# Shaping a minibinder for a DUF1398 protein

The target, a DUF1398 domain-containing protein from Bacteroidota: MFTIQHMKAAHAKVKSGADFPAYVKEIKQLGLIHYDFMVKDGRTVYHGVNGYEVSSAPIYPEQAISGKASSAALKQIIAEHQQGKSDFLAFCRLVAEAGVEKWVVNTEAMVCSYYDLSGNSMVAEPIPGNVC

The starting minibinder, 73 residues long: MSERERKRRMLEAMEAMLPAMMDLAMIALARRRRHGHHGHHGHHEEDERVERRIERRFDSYMRRVDELRRELQ

A model of the two together, with the target as the first chain:
């Protein structure tokens, strides 16, 4: 079964955005099914088969997730982040205010989805699967 | 706090955030490529500018990470 050290080793090979498809392939080969970025405290939870999971440490103090989810607000927050209007920590705070509990990278479906506290998908986007 | 210790703490924080920052950048680039399939000629230059901004932001982040890794090894 994979460990946090396996995930850290895979991340250490990333030098640019061009390395992302190879990273996804490597973690699939390690048995990763999906991983969740938890907006509450910034930890990543890595999920394998049979309910196996291992979690990174939190990266910031806990913040509240709004119970009033808004897909429209989330889309605006994502667009403004891409325009350089927020850094990563500000982005995490803003999506928490828009009701995002987590975003999930699913390596089987090859989709990244943002979920609210009730488990509803707010935004779903395909991820790159195979680029050499 | 010494300069070296400050740099070590900065590297630790940046490495902890790196997986999530990578995901955001890659999802954004994948979405922009899909959007460009609609064949709107006037939007190609704007999409390319947004893509370059996303790439430059990630590349700048990675350059700083690599610098700190070299200085602290």

The binder's first helix lies across a largely aromatic patch of the target that includes Phe20, Tyr35, Phe37, Phe88 and Trp103. Its second helix reaches two flanking regions of the target, around Lys15 and Gln82.

Every structure and outcome here is computed, and none has been checked by experiment. Each round makes changes to the reference, meaning the best binder so far.

## The polar rim and the aromatic patch

Q: In round 1, what happens on changing arginine 31 to glutamate and aspartate 59 to serine?

A: Computed binding goes up, and this becomes the reference. Binder Arg31 only brushed the target, and Glu31 sits near the like-charged target Glu125, hardly an obvious gain. Ser59 stays marginal. Elsewhere, binder Ala25 and Leu29 settle against target Phe20, which may help, but the contacts at the changed positions don't explain the result.

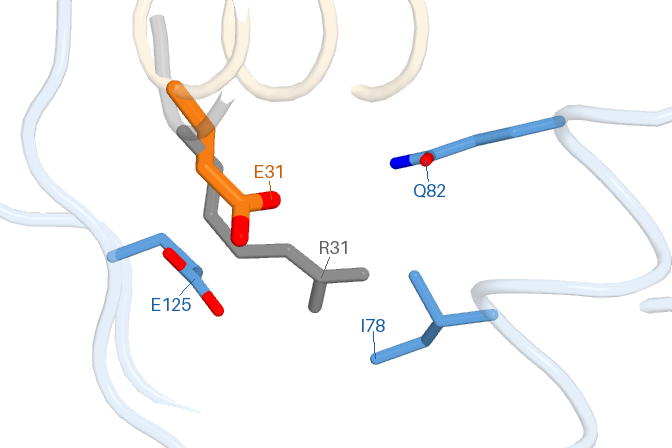
Arginine 31 to glutamate near target Ile78, Gln82 and Glu125, with the old side chain gray, the new one orange and target residues blue. Throughout, dashed lines are the polar contacts of just the one model drawn; only those that persist from model to model count as bonds in the text.

Q: Round 2 takes leucine 18 to arginine, glutamate 31 to asparagine and arginine 57 to isoleucine. How does it fare?

A: It is strongly disfavored by the calculation. Binder Arg18 gains hydrogen bonds to the target backbone, and Asn31 removes the charge clash. But Ile57 cannot make the arginine's bonds to the backbone of target His81 and Ser86, one possible cost among three changes.

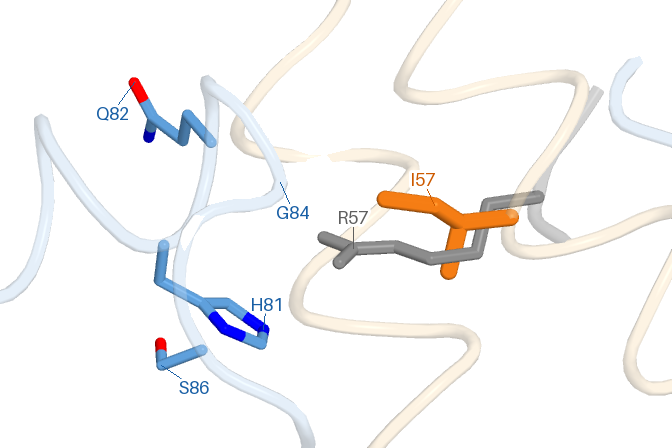
Arginine 57 to isoleucine, with target His81, Gln82, Gly84 and Ser86.

Q: What about round 3, alanine 13 to methionine with aspartate 23 to valine?

A: The pair comes out ahead in the prediction and joins the reference. Binder Met13 reaches target Ile59, which the alanine did not. Val23 trades the aspartate's hydrogen bonds to target Tyr35 and Trp103 for nonpolar contact with target Phe20, Val105 and Ile127. Burying a charge is costly, so valine plausibly suits this spot better, though the credit is shared.

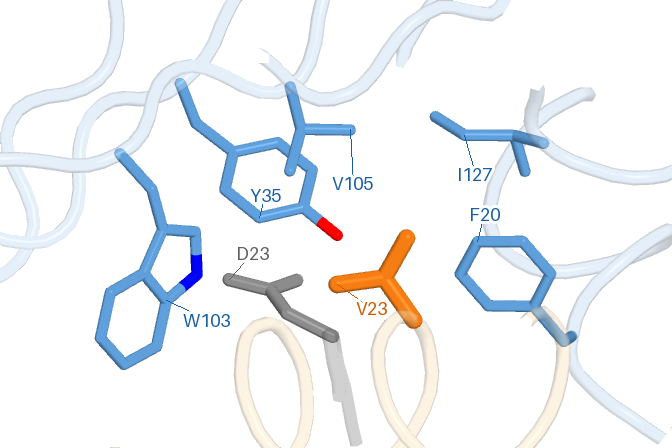
Aspartate 23 to valine among target Phe20, Tyr35, Trp103, Val105 and Ile127.

Q: Round 4 changes proline 19 to aspartate and arginine 57 to glutamine. What is the result?

A: Computed binding drops sharply. Binder Pro19 rested against target His11, Tyr23 and Tyr35. Asp19 keeps those neighbors and adds hydrogen bonds, but these may not repay the cost of stripping water from its charge. Gln57 also loses the bond to the backbone of target Ser86.

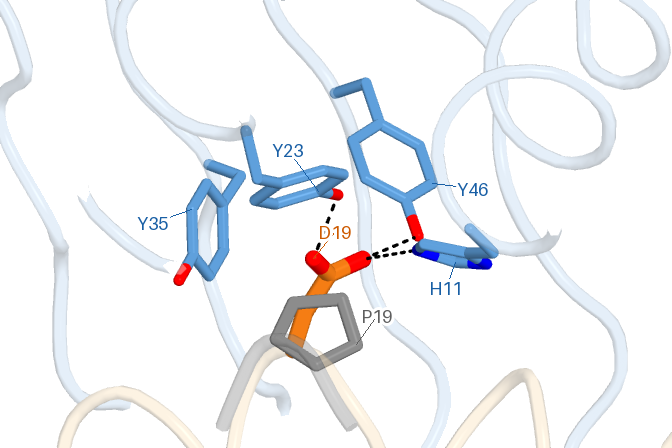
Proline 19 to aspartate, with target His11, Tyr23, Tyr35 and Tyr46.

Q: How does round 5 go, with alanine 28 to methionine and arginine 32 to tyrosine?

A: It comes out far behind in the prediction. Binder Met28 adds target His81 to the alanine's contact with Gln82, while position 32 stays peripheral. Farther along the helix, binder residues 15, 18 and 19 lose contacts, so the added bulk may shift how it sits.

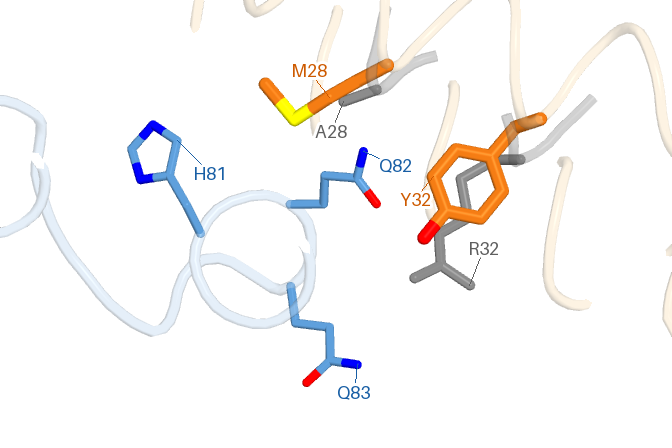
Alanine 28 to methionine and arginine 32 to tyrosine beside target His81, Gln82 and Gln83.

## Along the first helix

Q: Round 6 combines alanine 20 to asparagine, glutamate 31 to lysine and serine 59 to glutamate. What follows?

A: The calculation favors the trio, which becomes the reference. Binder Asn20 keeps the alanine's place against target Phe37, Phe88 and Trp103, and adds hydrogen bonds to target Thr44 and Trp103. Lys31 forms a salt bridge with target Glu125 and a hydrogen bond to target Gln82, which the glutamate only grazed. Either could explain the gain. Position 59 has no lasting contact before or after.

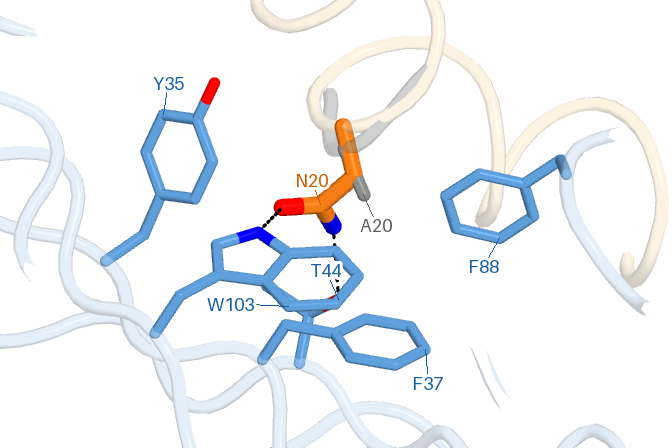
Alanine 20 to asparagine among target Tyr35, Phe37, Thr44, Phe88 and Trp103.

Q: What comes of leucine 24 to phenylalanine and methionine 26 to alanine in round 7?

A: Computed binding holds about level, and the reference stays. Binder Phe24 keeps the leucine's contacts with target Phe88, Phe91 and Trp103 and adds His81. Ala26 still meets target Phe20 and Pro128. Both positions seem to allow some latitude in size.

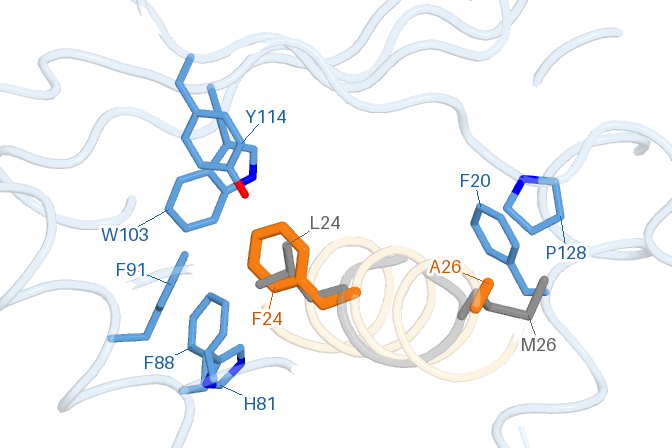
Leucine 24 to phenylalanine and methionine 26 to alanine, with target Phe20, His81, Phe88, Phe91, Trp103 and Pro128.

Q: And round 8, which pairs proline 19 to aspartate with leucine 24 to phenylalanine?

A: This is heavily disfavored by the calculation. Binder Asp19 bonds to target His11 but loses the proline's contacts with target Tyr23 and Tyr35, while Phe24 gains target His81 and leaves Phe88. Since Phe24 is tolerated in round 7, suspicion falls on the aspartate.

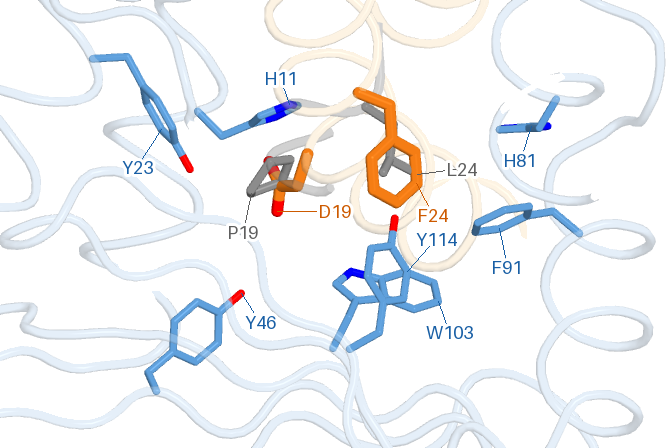
Leucine 24 to phenylalanine and proline 19 to aspartate, with target His11, Tyr23, Tyr46, His81, Phe91 and Trp103.

Q: Round 9 tries alanine 16 to glycine and arginine 33 to serine. Where does it land?

A: Behind the reference in the prediction. Binder position 16 only skims the target and position 33 has no regular contact, before or after, so their contacts explain little. Glycine tends to loosen helices, which may be the cost.

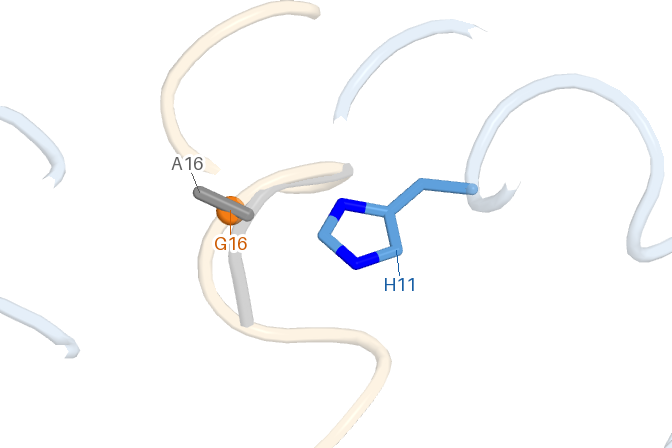
Alanine 16 to glycine near target His11.

Q: What do proline 19 to aspartate, leucine 29 to isoleucine and glutamate 55 to alanine do in round 10?

A: Computed binding falls a long way. Binder positions 29 and 55 have no stable target contact in either form. Asp19 hydrogen-bonds to target Tyr23 and Tyr46 and keeps the backbone bond to target Tyr35. With every Asp19 design faring badly, extra hydrogen bonds seem a poor substitute for the nonpolar ring.

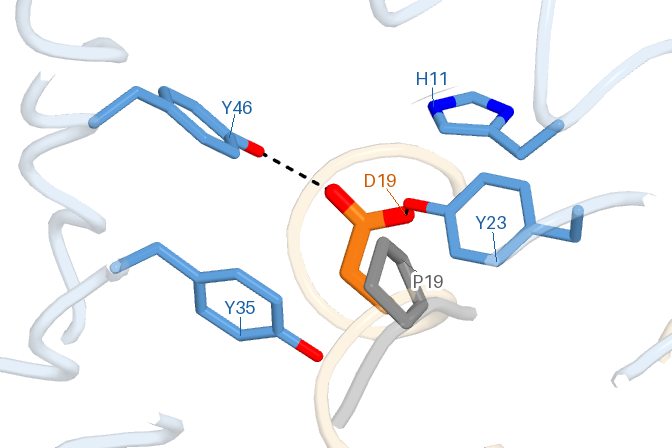
Proline 19 to aspartate among target His11, Tyr23, Tyr35 and Tyr46.

Q: In round 11, how do asparagine 20 to tryptophan and arginine 69 to valine fare?

A: The calculation strongly disfavors them. Binder Trp20 spreads onto target Tyr35, Asp36 and Val105 but loses the hydrogen bond to target Trp103. Neighboring Pro19 loses its backbone bond to target Tyr35, suggesting crowding. Val69 also gives up the arginine's bonds to the backbone of target His11, Ala12 and Val14.

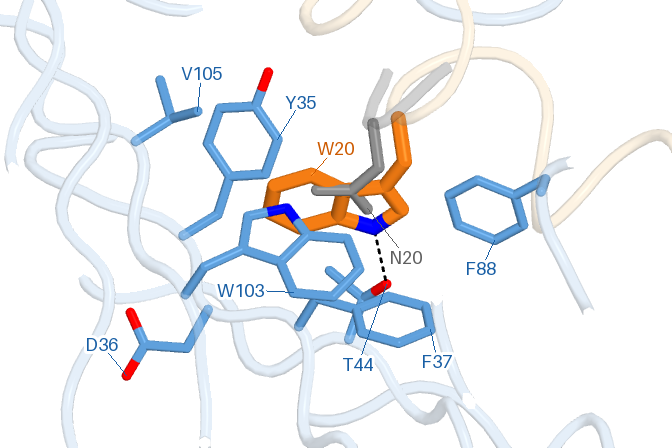
Asparagine 20 to tryptophan, with target Tyr35, Asp36, Phe37, Thr44, Phe88, Trp103 and Val105.

## The second helix and the flanking loops

Q: Round 12 changes glutamate 15 to aspartate and phenylalanine 58 to arginine. What happens?

A: The design lands far behind in the prediction. Binder Asp15 gains a hydrogen bond to target His11 and contact with Lys8, but leaves target Ala12. Phe58 lay against target Ser16 and Gly17, whereas Arg58 hardly reaches Gly17. A flat ring probably covers that shallow surface better than a flexible, charged chain.

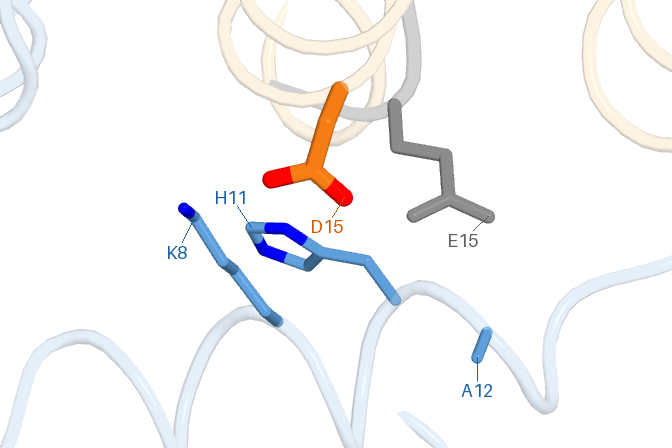
Glutamate 15 to aspartate beside target Lys8, His11 and Ala12.

Q: What about proline 19 to isoleucine, isoleucine 54 to asparagine and arginine 57 to histidine in round 13?

A: Computed binding goes down steeply. Binder Ile19 keeps target His11 and Tyr23 and adds Val14, but loses Tyr35, backbone bond included. Being nonpolar may not be enough here. Asn54 gains bonds to the backbone of target Gln82 and Gly84, while His57 loses the arginine's bonds to target Gly84 and Ser86.

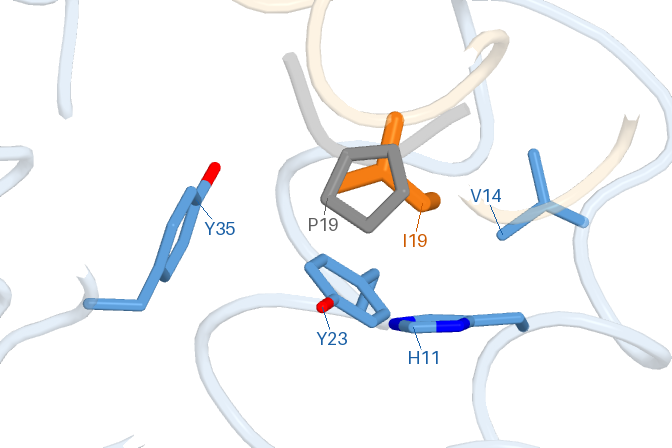
Proline 19 to isoleucine, with target His11, Val14, Tyr23 and Tyr35.

Q: Round 14 takes phenylalanine 58 to tryptophan and arginine 69 to phenylalanine. What is the outcome?

A: It is disfavored by a wide margin in the calculation. Binder Trp58 keeps target Ser16 and Gly17 and adds Val14. Phe69, however, loses hold of the target altogether. The arginine's missing backbone bonds are the likelier cost, though the larger ring at 58 is not cleared.

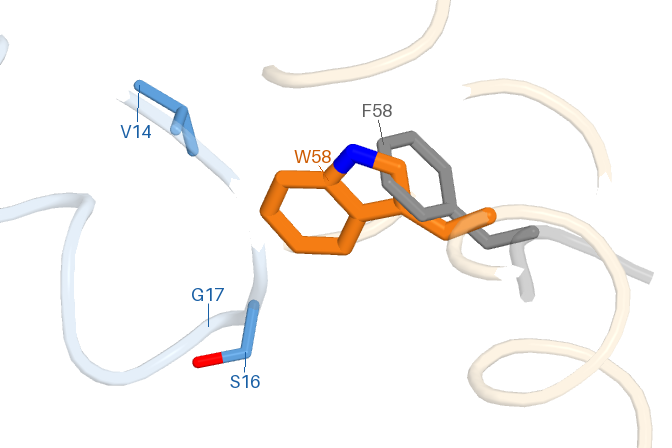
Phenylalanine 58 to tryptophan over target Val14, Ser16 and Gly17.

## The borders of the patch

Q: How does round 15 go, with methionine 21 to valine, methionine 26 to aspartate and alanine 28 to serine?

A: It draws level in the prediction, leaving the reference in place. Each binder position keeps its target partners: Val21 meets Phe88, Asp26 meets Phe20 and Pro128, and Ser28 meets Gln82. That position 26 accepts a charge suggests it is partly exposed to water.

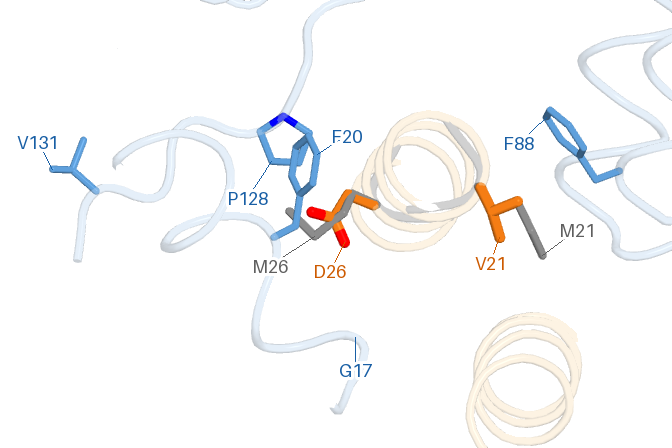
Methionine 26 to aspartate and methionine 21 to valine, with target Gly17, Phe20, Phe88, Pro128 and Val131.

Q: What follows from isoleucine 54 to proline and arginine 57 to methionine in round 16?

A: Computed binding is essentially unchanged, so neither is kept. Binder Met57 drops the arginine's bonds to the target loop. Pro54, though, nestles against target His81 and Gln82, closer than the isoleucine, and binder Arg32 bonds to the Gln82 backbone. These may compensate. Arg57 is evidently not indispensable, so its loss alone may not explain the earlier setbacks.

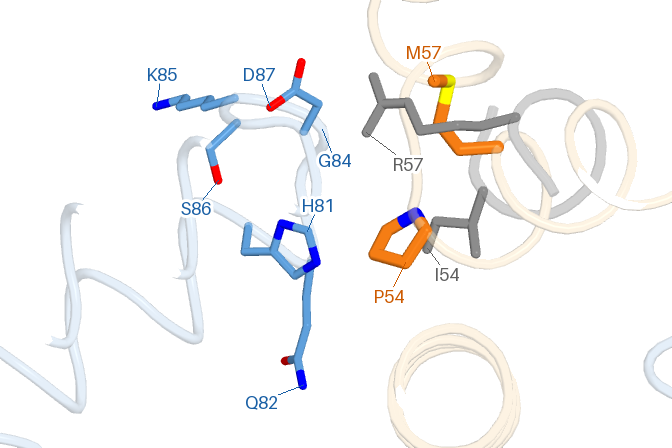
Arginine 57 to methionine and isoleucine 54 to proline along target His81, Gln82, Gly84, Ser86 and Asp87.

Q: Round 17 changes glutamate 12 to threonine and arginine 69 to lysine. How does it compare?

A: It comes out behind in the prediction. Binder Thr12 loses only a glancing contact with target Lys8. Lys69 keeps the positive charge but not the bonds to the backbone of target His11, Ala12 and Val14. Arginine's broad tip can serve several carbonyls at once, which probably matters more than charge here.

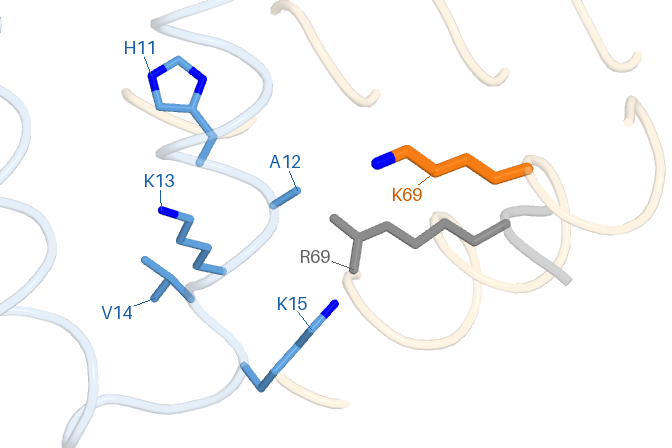
Arginine 69 to lysine beside target His11, Ala12, Lys13, Val14 and Lys15.

Q: In round 18, what comes of asparagine 20 to valine and phenylalanine 58 to valine?

A: Computed binding goes down markedly. Binder Val20 stays among the aromatic rings but cannot hydrogen-bond to target Thr44 or Trp103. Val58 appears too short to reach target Ser16 and Gly17. Either loss could be responsible.

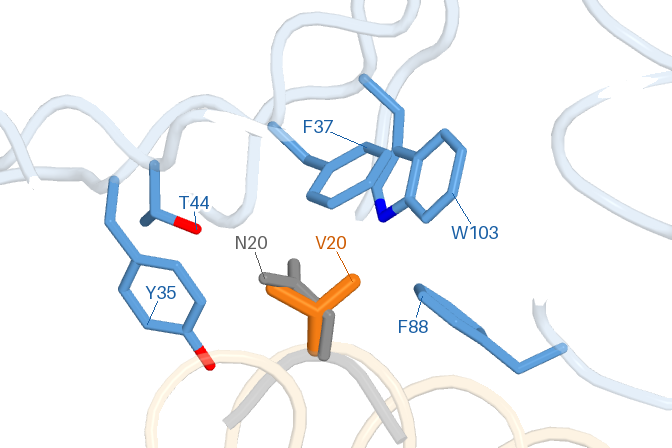
Asparagine 20 to valine among target Tyr35, Phe37, Thr44, Phe88 and Trp103.

## The whole interface

The best design is the reference from round 6, far ahead of the start in the prediction and with a confidently modelled interface. It differs from the start at Met13, Asn20, Val23, Lys31 and Glu59.

Its sequence: MSERERKRRMLEMMEAMLPNMMVLAMIALAKRRRHGHHGHHGHHEEDERVERRIERRFESYMRRVDELRRELQ

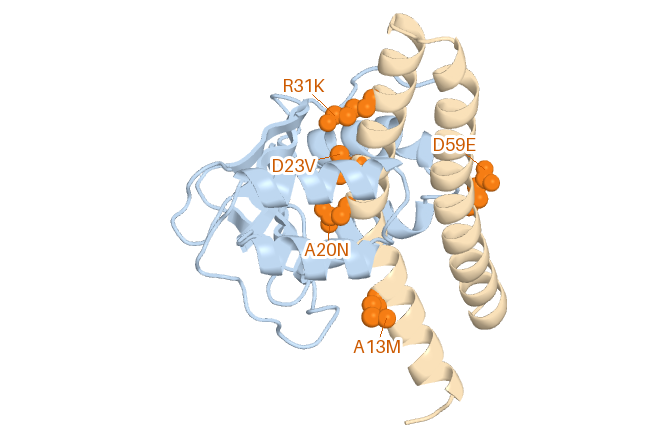
The final complex, with the target pale blue, the binder pale orange and side chains that differ from the start as orange spheres.

What does this target want? Since the changes come in groups, each preference is an inference. At the center, the predictions favor proline at binder position 19 against target His11, Tyr23 and Tyr35, and a compact asparagine at 20 that bonds to target Thr44 and Trp103. Around these they favor nonpolar side chains: valine at 23, leucine or phenylalanine at 24, and methionine at 13 reaching target Ile59.

At the rim, the predictions favor binder Lys31 opposite target Glu125, Phe58 over target Ser16 and Gly17, and Arg69 against the backbone of target residues 11 to 14. Binder Arg57 is worth keeping, although methionine with Pro54 matches it. Positions 21 and 26 look forgiving.

The calculation disfavors designs that put aspartate or isoleucine at binder position 19, tryptophan or valine at 20, glycine at 16 or added bulk at 28 and 32, and those that replace Phe58 or Arg69. Many of these gain new contacts and still fall behind, so weigh each gain against what it displaces.